The nanobody covered a mostly helical surface of a bacterial chemotaxis protein, where small aliphatic side chains and an aromatic patch lay between charged and polar residues.

Target sequence: MKEFIEYLTRQIDAGRDDIMALEKDGRQDDADFAKVRTNIYEVCRTVTNALKDRPNAGAGAVKAQLERFRTAWQAALDKAREHGDARNIVVEETKLAALADVAAHFPEADR

Starting nanobody: DVQLVESGGGLVQPGGSLRLSCAASESLSSILQVAWYRQGPGEQRELVAVIVGDIFTYYADSVKGRFTISRDNAKNMVYLLMSNLRPEDTAVYYCNRDEYEPWGQGTQVTVSS

Backbone model:
């Protein structure tokens, strides 16, 4: 779990640097999407820290909550596609891509 | 950049209600996540609730069903509505983005007869 939290922290720090550089270059739309991505790593770190302290439910509780995020954001993406909302399609795709990366670094076994 | 300031603490009897406020110095559009933490006497600070945009809230088990976190972007405010308060809810309450950002002064909540 420590390595997972360290990974999330590195992604948050890198994301904040990217946002700063993009805003400095006047690339506000790109900065907004970088904010979306960075916020996903932030919430995943906050949730992981909050849930790891639960008795007998640490890694399993984190994994279950990440799946709840995925389900909710997939539904939001489907809705954005139905309405042809191009900006929200990109927002929801960005959220899901970041979450997939988080899940790929989630420890497979809590030992 | 965005500063978060807690207010609304006070003395309340067991079973009572209290609403805490977290005022942002700038637009909340730059802050997707806001969380409430608390620290009781001699205890470590613990997460109470999280709100992320319009799509996620999280509550610690000790407060589920009694506390509600909410967000008003037009007013740049996040609220923690606390109901059915218990003596063990006595703590200094803090709002922050997460536990890695600098802490404010907090707001004291005391639940006592």
């Amino acid at each position: 779990m420590k390595e997972f939290i360290e990974y999330l922290t590195r992604q948050i720090d890198a994301g904040r640097d990217d946002i700063m550089a993009l805003e400095k270059d006047g690339r506000q739309d790109d900065a907004d999407f970088a904010k979306v991505r960075t916020n996903i790593y932030e919430v995943c770190r906050t949730v992981t820290n909050a849930l790891k302290d639960r008795p007998n439910a640490g890694a399993g509780a984190v994994k279950a909550q990440l799946e709840r995020f995925r389900t909710a954001w997939q539904a939001a993406l489907d809705k954005a596609r139905e309405h042809g909302d191009a900006r929200n399609i990109v927002v929801e795709e960005t959220k899901l891509a970041a979450l997939a990366d988080v899940a790929a670094h989630f420890p497979e076994a809590d030992r | 950049d965005v500063q978060l300031v807690e207010s609304g603490g006070g003395l309340v009897q067991p079973g009572g209600s209290l609403r805490l406020s977290c005022a942002a110095s700038e637009s909340l559009s730059s802050i997707l996540q806001v969380a409430w933490y608390r620290q009781g006497p001699g205890e470590q600070r613990e997460l109470v609730a999280v709100i992320v945009g319009d799509i996620f809230t999280y509550y610690a088990d000790s407060v589920k069903g009694r506390f509600t976190i909410s967000r008003d972007n037009a007013k740049n405010m996040v609220y923690l509505l606390m109901s059915n308060l218990r003596p063990e809810d006595t703590a200094v309450y803090y709002c922050n983005r997460d536990e890695y950002e600098p802490w404010g002064q907090g707001t004291q909540v005391t639940v006592s007869s």

All structures were computed, and every effect on binding was judged from a model's assessment of the predicted interface, not measured. Numbering is sequential along each chain and follows no antibody scheme.

At the start, the binder's CDR2 lay over target Val43, Ala50, Phe69 and Trp73, CDR1 touched target Asn39 and Thr46, and CDR3 faced target Arg16, Glu42 and Arg45. Each mutant was built on and compared with the best design so far, the incumbent.

## Mutant 1

Tyr58Glu decreased predicted affinity. The CDR2 tyrosine had rested against target Ala50 and Leu51, whereas glutamate formed a salt bridge with target Arg54. The ion pair apparently did not repay the lost nonpolar packing.

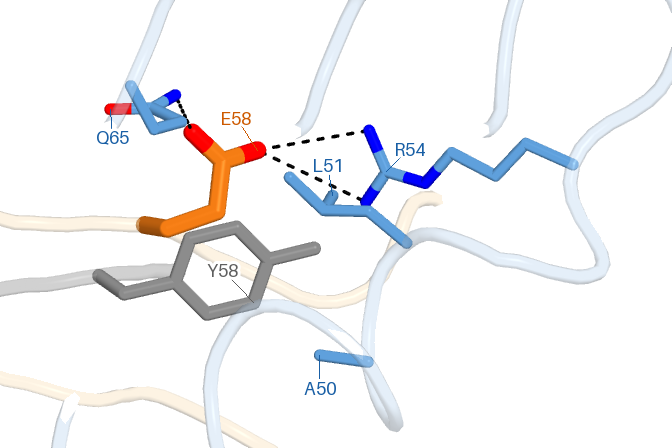
Tyr58Glu, with the old side chain in gray, the new one in orange, and target Ala50, Leu51 and Arg54 in blue. The close-ups each come from a single predicted structure, whose polar contacts are dashed; a bond that most other predictions lack is treated as absent in the text.

## Mutant 2

With Val50Ala + Tyr58Val, predicted affinity decreased. Binder position 50 lost its faint touch on target Thr46, and Val58 reached target Ala50 but not Leu51. The nanobody shifted, perhaps because two smaller side chains left space to fill.

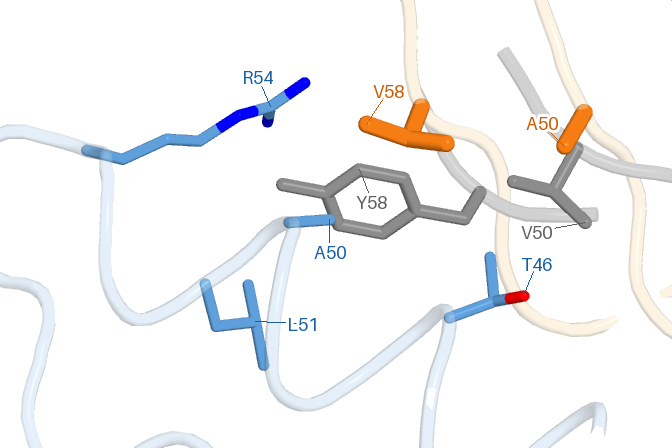
Val50Ala + Tyr58Val near target Thr46, Ala50 and Leu51.

## Mutant 3

Phe56Asp + Asp98Arg sharply decreased predicted affinity. Binder Phe56 had contacted target Val43, Gln65 and Phe69, while Asp98 had paired with target Arg45. The mutant could not be placed reliably, so a charge on the nonpolar patch and repulsion between arginines remained only possible explanations.

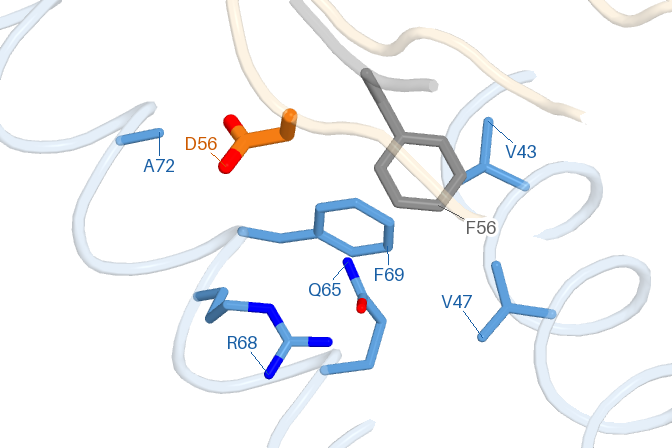
Phe56Asp with target Val43, Gln65 and Phe69.

## Mutant 4

Phe56Trp + Tyr100Arg increased predicted affinity, and both changes were carried forward. Tryptophan kept target Gln65 and Phe69 and reached Val47 instead of Val43. In CDR3, Arg100 traded the tyrosine's contacts with target Arg45 and Asn49 for packing against target Thr9, a salt bridge to Asp13 and a backbone hydrogen bond to Arg16, although it sat near positive charges. Either the broader ring or the new polar contacts could have supplied the gain.

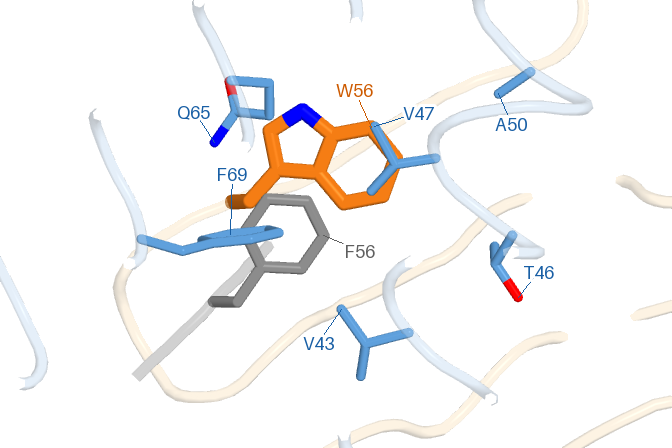
Phe56Trp among target Val43, Val47, Gln65 and Phe69.

## Mutant 5

Gln33Leu + Val52Trp brought a large decrease in predicted affinity. Binder Gln33 had hydrogen-bonded to target Thr46, and Val52 had fitted against target Val43 and Phe69. No dependable arrangement emerged, but a leucine side chain cannot make that bond, and tryptophan may have been too bulky.

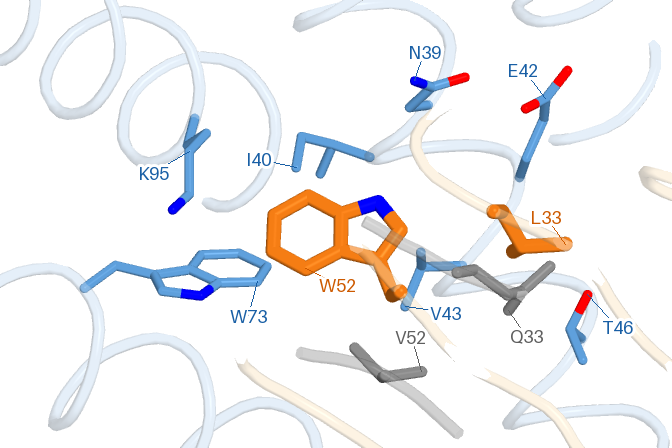
Gln33Leu + Val52Trp with target Val43, Thr46 and Trp73.

## Mutant 6

After Asp98Thr, predicted affinity decreased steeply. The aspartate had bridged to target Arg16 and Arg45 despite lying near Glu42, and threonine only grazed these residues. Losing the ion pairs without gaining firm packing was the likely cost.

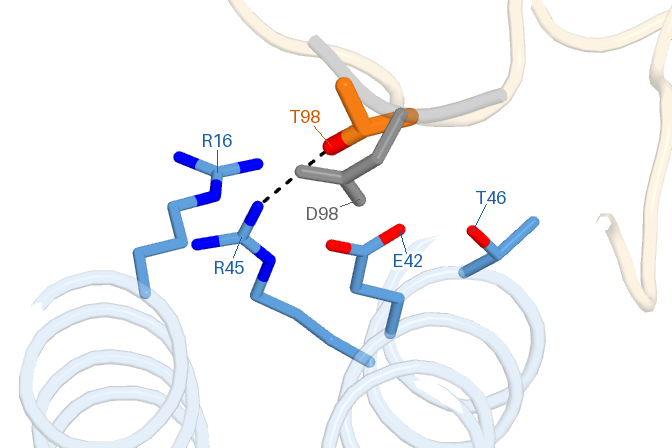
Asp98Thr beside target Arg16, Glu42 and Arg45.

## Mutant 7

Trp56Val decreased predicted affinity. The indole had covered target Val47, Gln65 and Phe69, while valine found no lasting contact. Binder Thr57 picked up some of that packing, but the site seemed to need a large side chain at position 56.

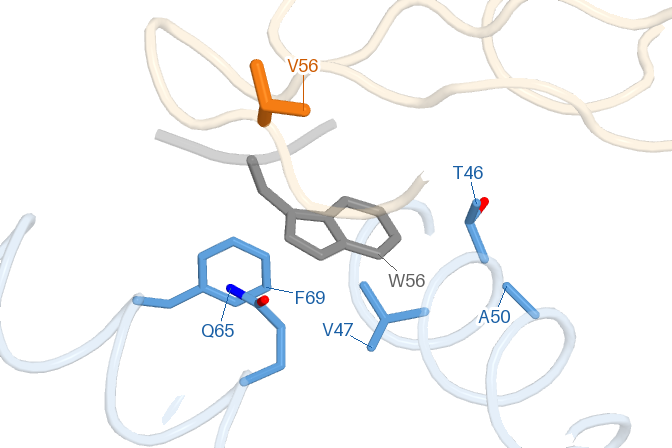
Trp56Val with target Val47, Gln65 and Phe69.

## Mutant 8

For Val50Thr + Asp98Ser, the result was a decrease in predicted affinity. Binder Thr50 touched target Thr46 as valine had. Ser98 stayed against target Glu42 but lacked the bridges to Arg16 and Arg45, which made it the likelier cause.

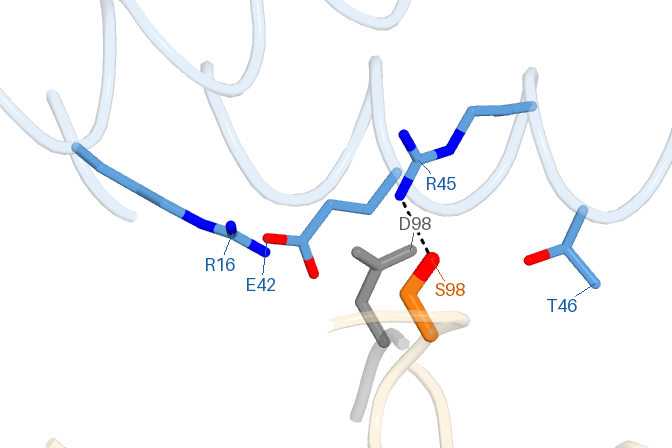
Asp98Ser near target Arg16, Glu42 and Arg45.

## Mutant 9

Gly53Glu increased predicted affinity and became part of the incumbent. Glycine had offered no stable contact from this CDR2 position. Glutamate lay against target Trp73, hydrogen-bonded to it and formed a salt bridge with target Lys95. Its carboxylate appeared well suited to a site presenting both an indole donor and a positive charge.

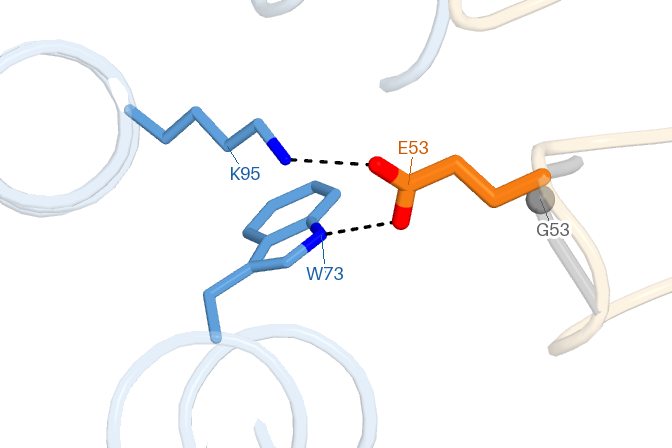
Gly53Glu with target Trp73 and Lys95.

## Mutant 10

Gln33Phe + Glu53Arg greatly decreased predicted affinity. Binder Phe33 lay along target Glu42, Val43 and Thr46 without the glutamine's hydrogen bond. Arg53 lost hold of target Trp73 and Lys95, plausibly repelled by the lysine. Both losses may have mattered.

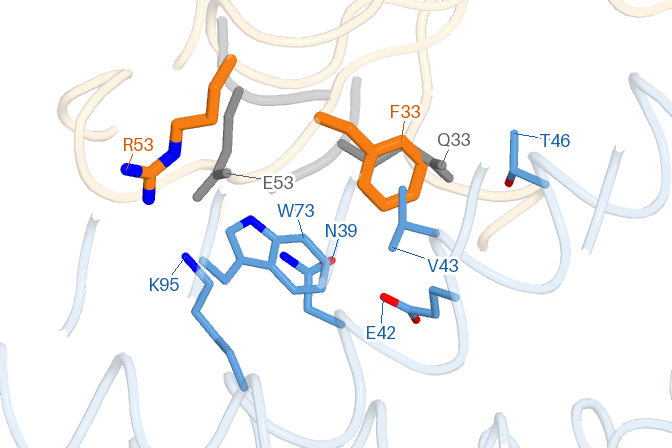
Gln33Phe + Glu53Arg with target Val43, Thr46, Trp73 and Lys95.

## Mutant 11

With Trp56Gly + Asp98Pro came a large decrease in predicted affinity. Glycine reduced the indole's packing to a brush with target Phe69, and proline exchanged the aspartate's salt bridges for contact with target Thr46. The nanobody moved, and its Gln33 left that threonine. Removing the ring probably contributed, given the earlier valine result.

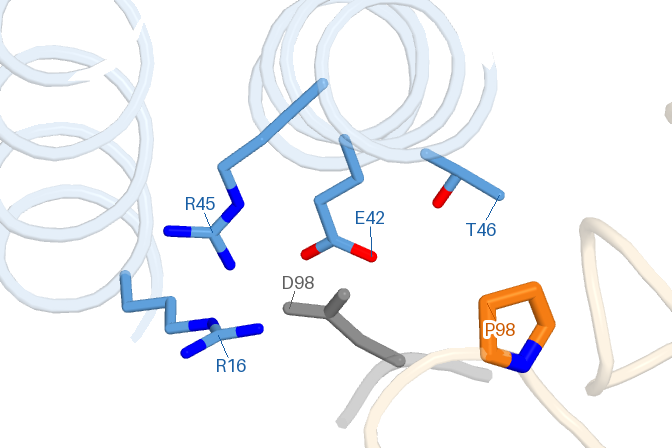
Asp98Pro with target Arg16, Arg45 and Thr46.

## Mutant 12

Leu32Ile + Arg97His left predicted affinity essentially unchanged, and the incumbent stayed. Isoleucine kept target Asn39 and Lys95 but lost Ile40 and Val43. Histidine hydrogen-bonded to target Glu42, whereas arginine had bonded to Asn39. These differences were either minor or offsetting.

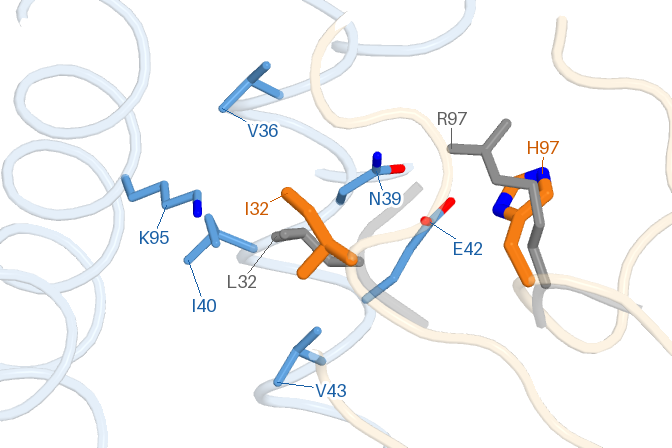
Leu32Ile + Arg97His near target Asn39, Glu42 and Lys95.

## Mutant 13

Ile55Phe + Glu99Lys led to decreased predicted affinity. Phenylalanine retained target Phe69 and Ala72 but missed Trp73, suggesting a poorer fit than the branched isoleucine. Binder Glu99 had only skimmed target Arg45 and Asn49, and lysine engaged neither. The two effects could not be separated.

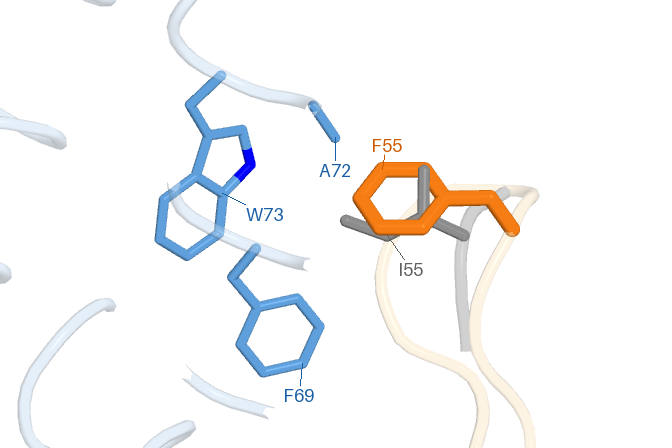
Ile55Phe with target Phe69, Ala72 and Trp73.

## Mutant 14

Under Leu32Phe + Tyr58Arg, predicted affinity decreased strongly. Binder Phe32 gained target Val36 and lost Val43. Like the tyrosine, Arg58 touched target Ala50, and it added a hydrogen bond to that residue's backbone and contact with target Leu51, but it came close to target Arg54. Repulsion there or extra bulk in CDR1 may have outweighed the additions.

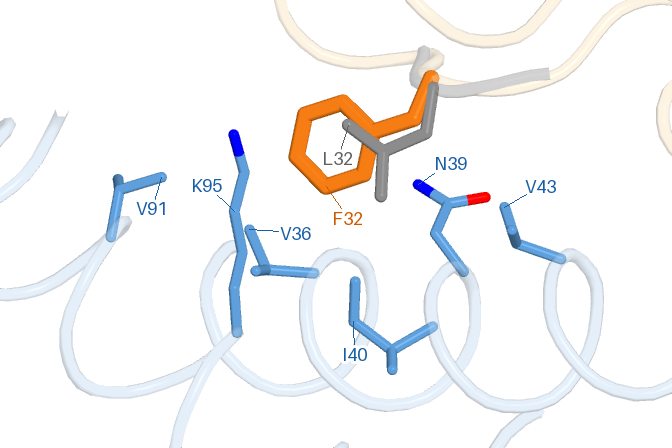
Leu32Phe among target Val36, Asn39, Ile40, Val43 and Lys95.

## Mutant 15

Leu32Pro + Asp98Pro increased predicted affinity, giving a new incumbent. Binder Pro32 kept only target Asn39 and Val43, and Pro98 settled on target Thr46 in place of the aspartate's bridges to Arg16 and Arg45. Salt bridges appeared from binder Asp61 to target Arg54 and from binder Glu99 to target Arg45. These, or stiffer loops, may have compensated, since the prolines' own contacts did not explain the gain.

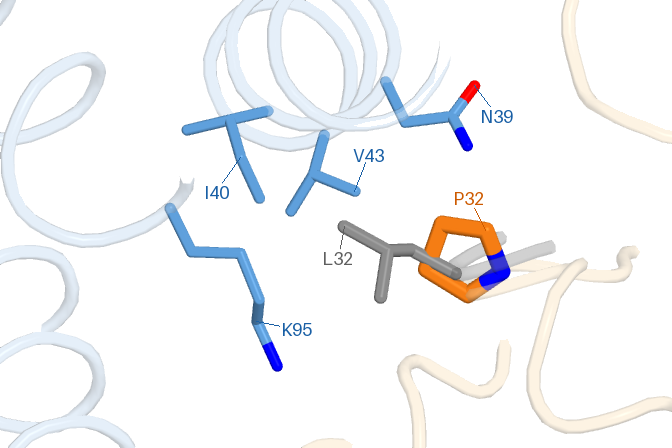
Leu32Pro with target Asn39, Ile40, Val43 and Lys95.

## Mutant 16

Ile55Val + Tyr58Leu decreased predicted affinity. Valine held target Phe69 but fell short of Ala72 and Trp73, while leucine held target Arg54 but lost Ala50. Thinner nonpolar coverage by CDR2 was a reasonable explanation.

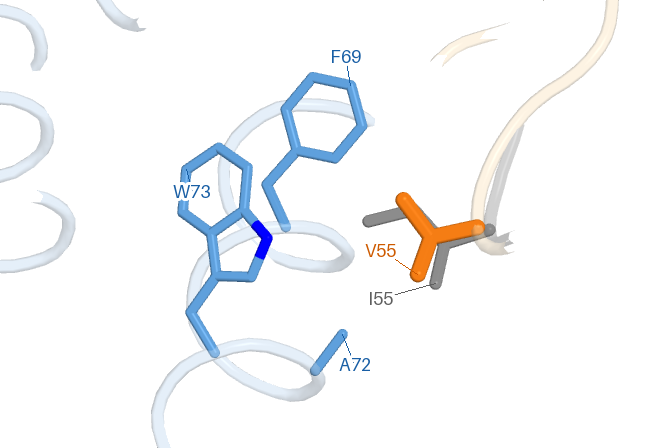
Ile55Val beside target Phe69, Ala72 and Trp73.

## Mutant 17

Pro32Leu + Glu53Gly caused a steep decrease in predicted affinity. Leucine touched target Asn39 and Val43 just as proline had, but glycine gave up every contact with target Trp73 and Lys95. Binder Asp61 also lost its bridge to target Arg54. The missing glutamate was the stronger suspect, because it had helped when introduced alone.

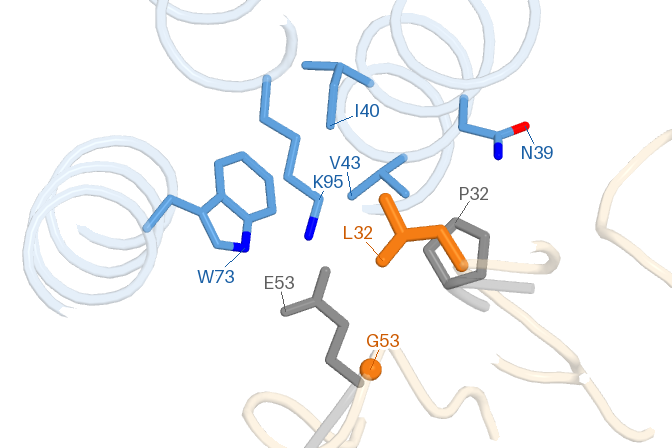
Pro32Leu + Glu53Gly with target Asn39, Val43, Trp73 and Lys95.

## What the target wants

The best design was mutant 15, which carried Leu32Pro + Gly53Glu + Phe56Trp + Asp98Pro + Tyr100Arg. Its predicted affinity was far above that of the starting nanobody, and its interface was modelled with confidence.

Final sequence: DVQLVESGGGLVQPGGSLRLSCAASESLSSIPQVAWYRQGPGEQRELVAVIVEDIWTYYADSVKGRFTISRDNAKNMVYLLMSNLRPEDTAVYYCNRPEREPWGQGTQVTVSS

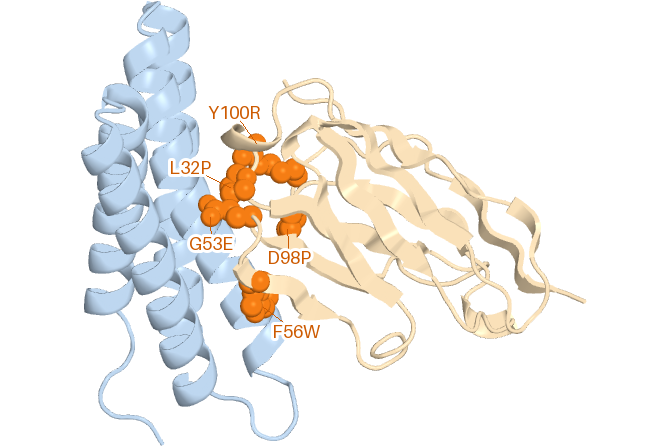
The final complex, with the target in pale blue, the binder in pale orange and the side chains that differ from the start as orange spheres.

The predictions favored an interface carried by the binder's CDR2, with a large aromatic at position 56 over target Val47, Gln65 and Phe69, and glutamate at 53 against target Trp73 and Lys95. Tyrosine at 58, beside target Ala50, was never bettered. Evidence from paired changes also supported keeping binder Val52 and Ile55 on the nonpolar patch, and Gln33 for its hydrogen bond to target Thr46.

At binder position 98, the predictions favored either aspartate facing the target's arginines or proline, which gained only when introduced with Pro32. Binder Arg100, finally paired with target Glu42, was likewise never tested alone. The predictions argued against small or acidic side chains at binder position 56, glycine or arginine at 53, charged or smaller residues at 58, and small hydroxyl side chains at 98.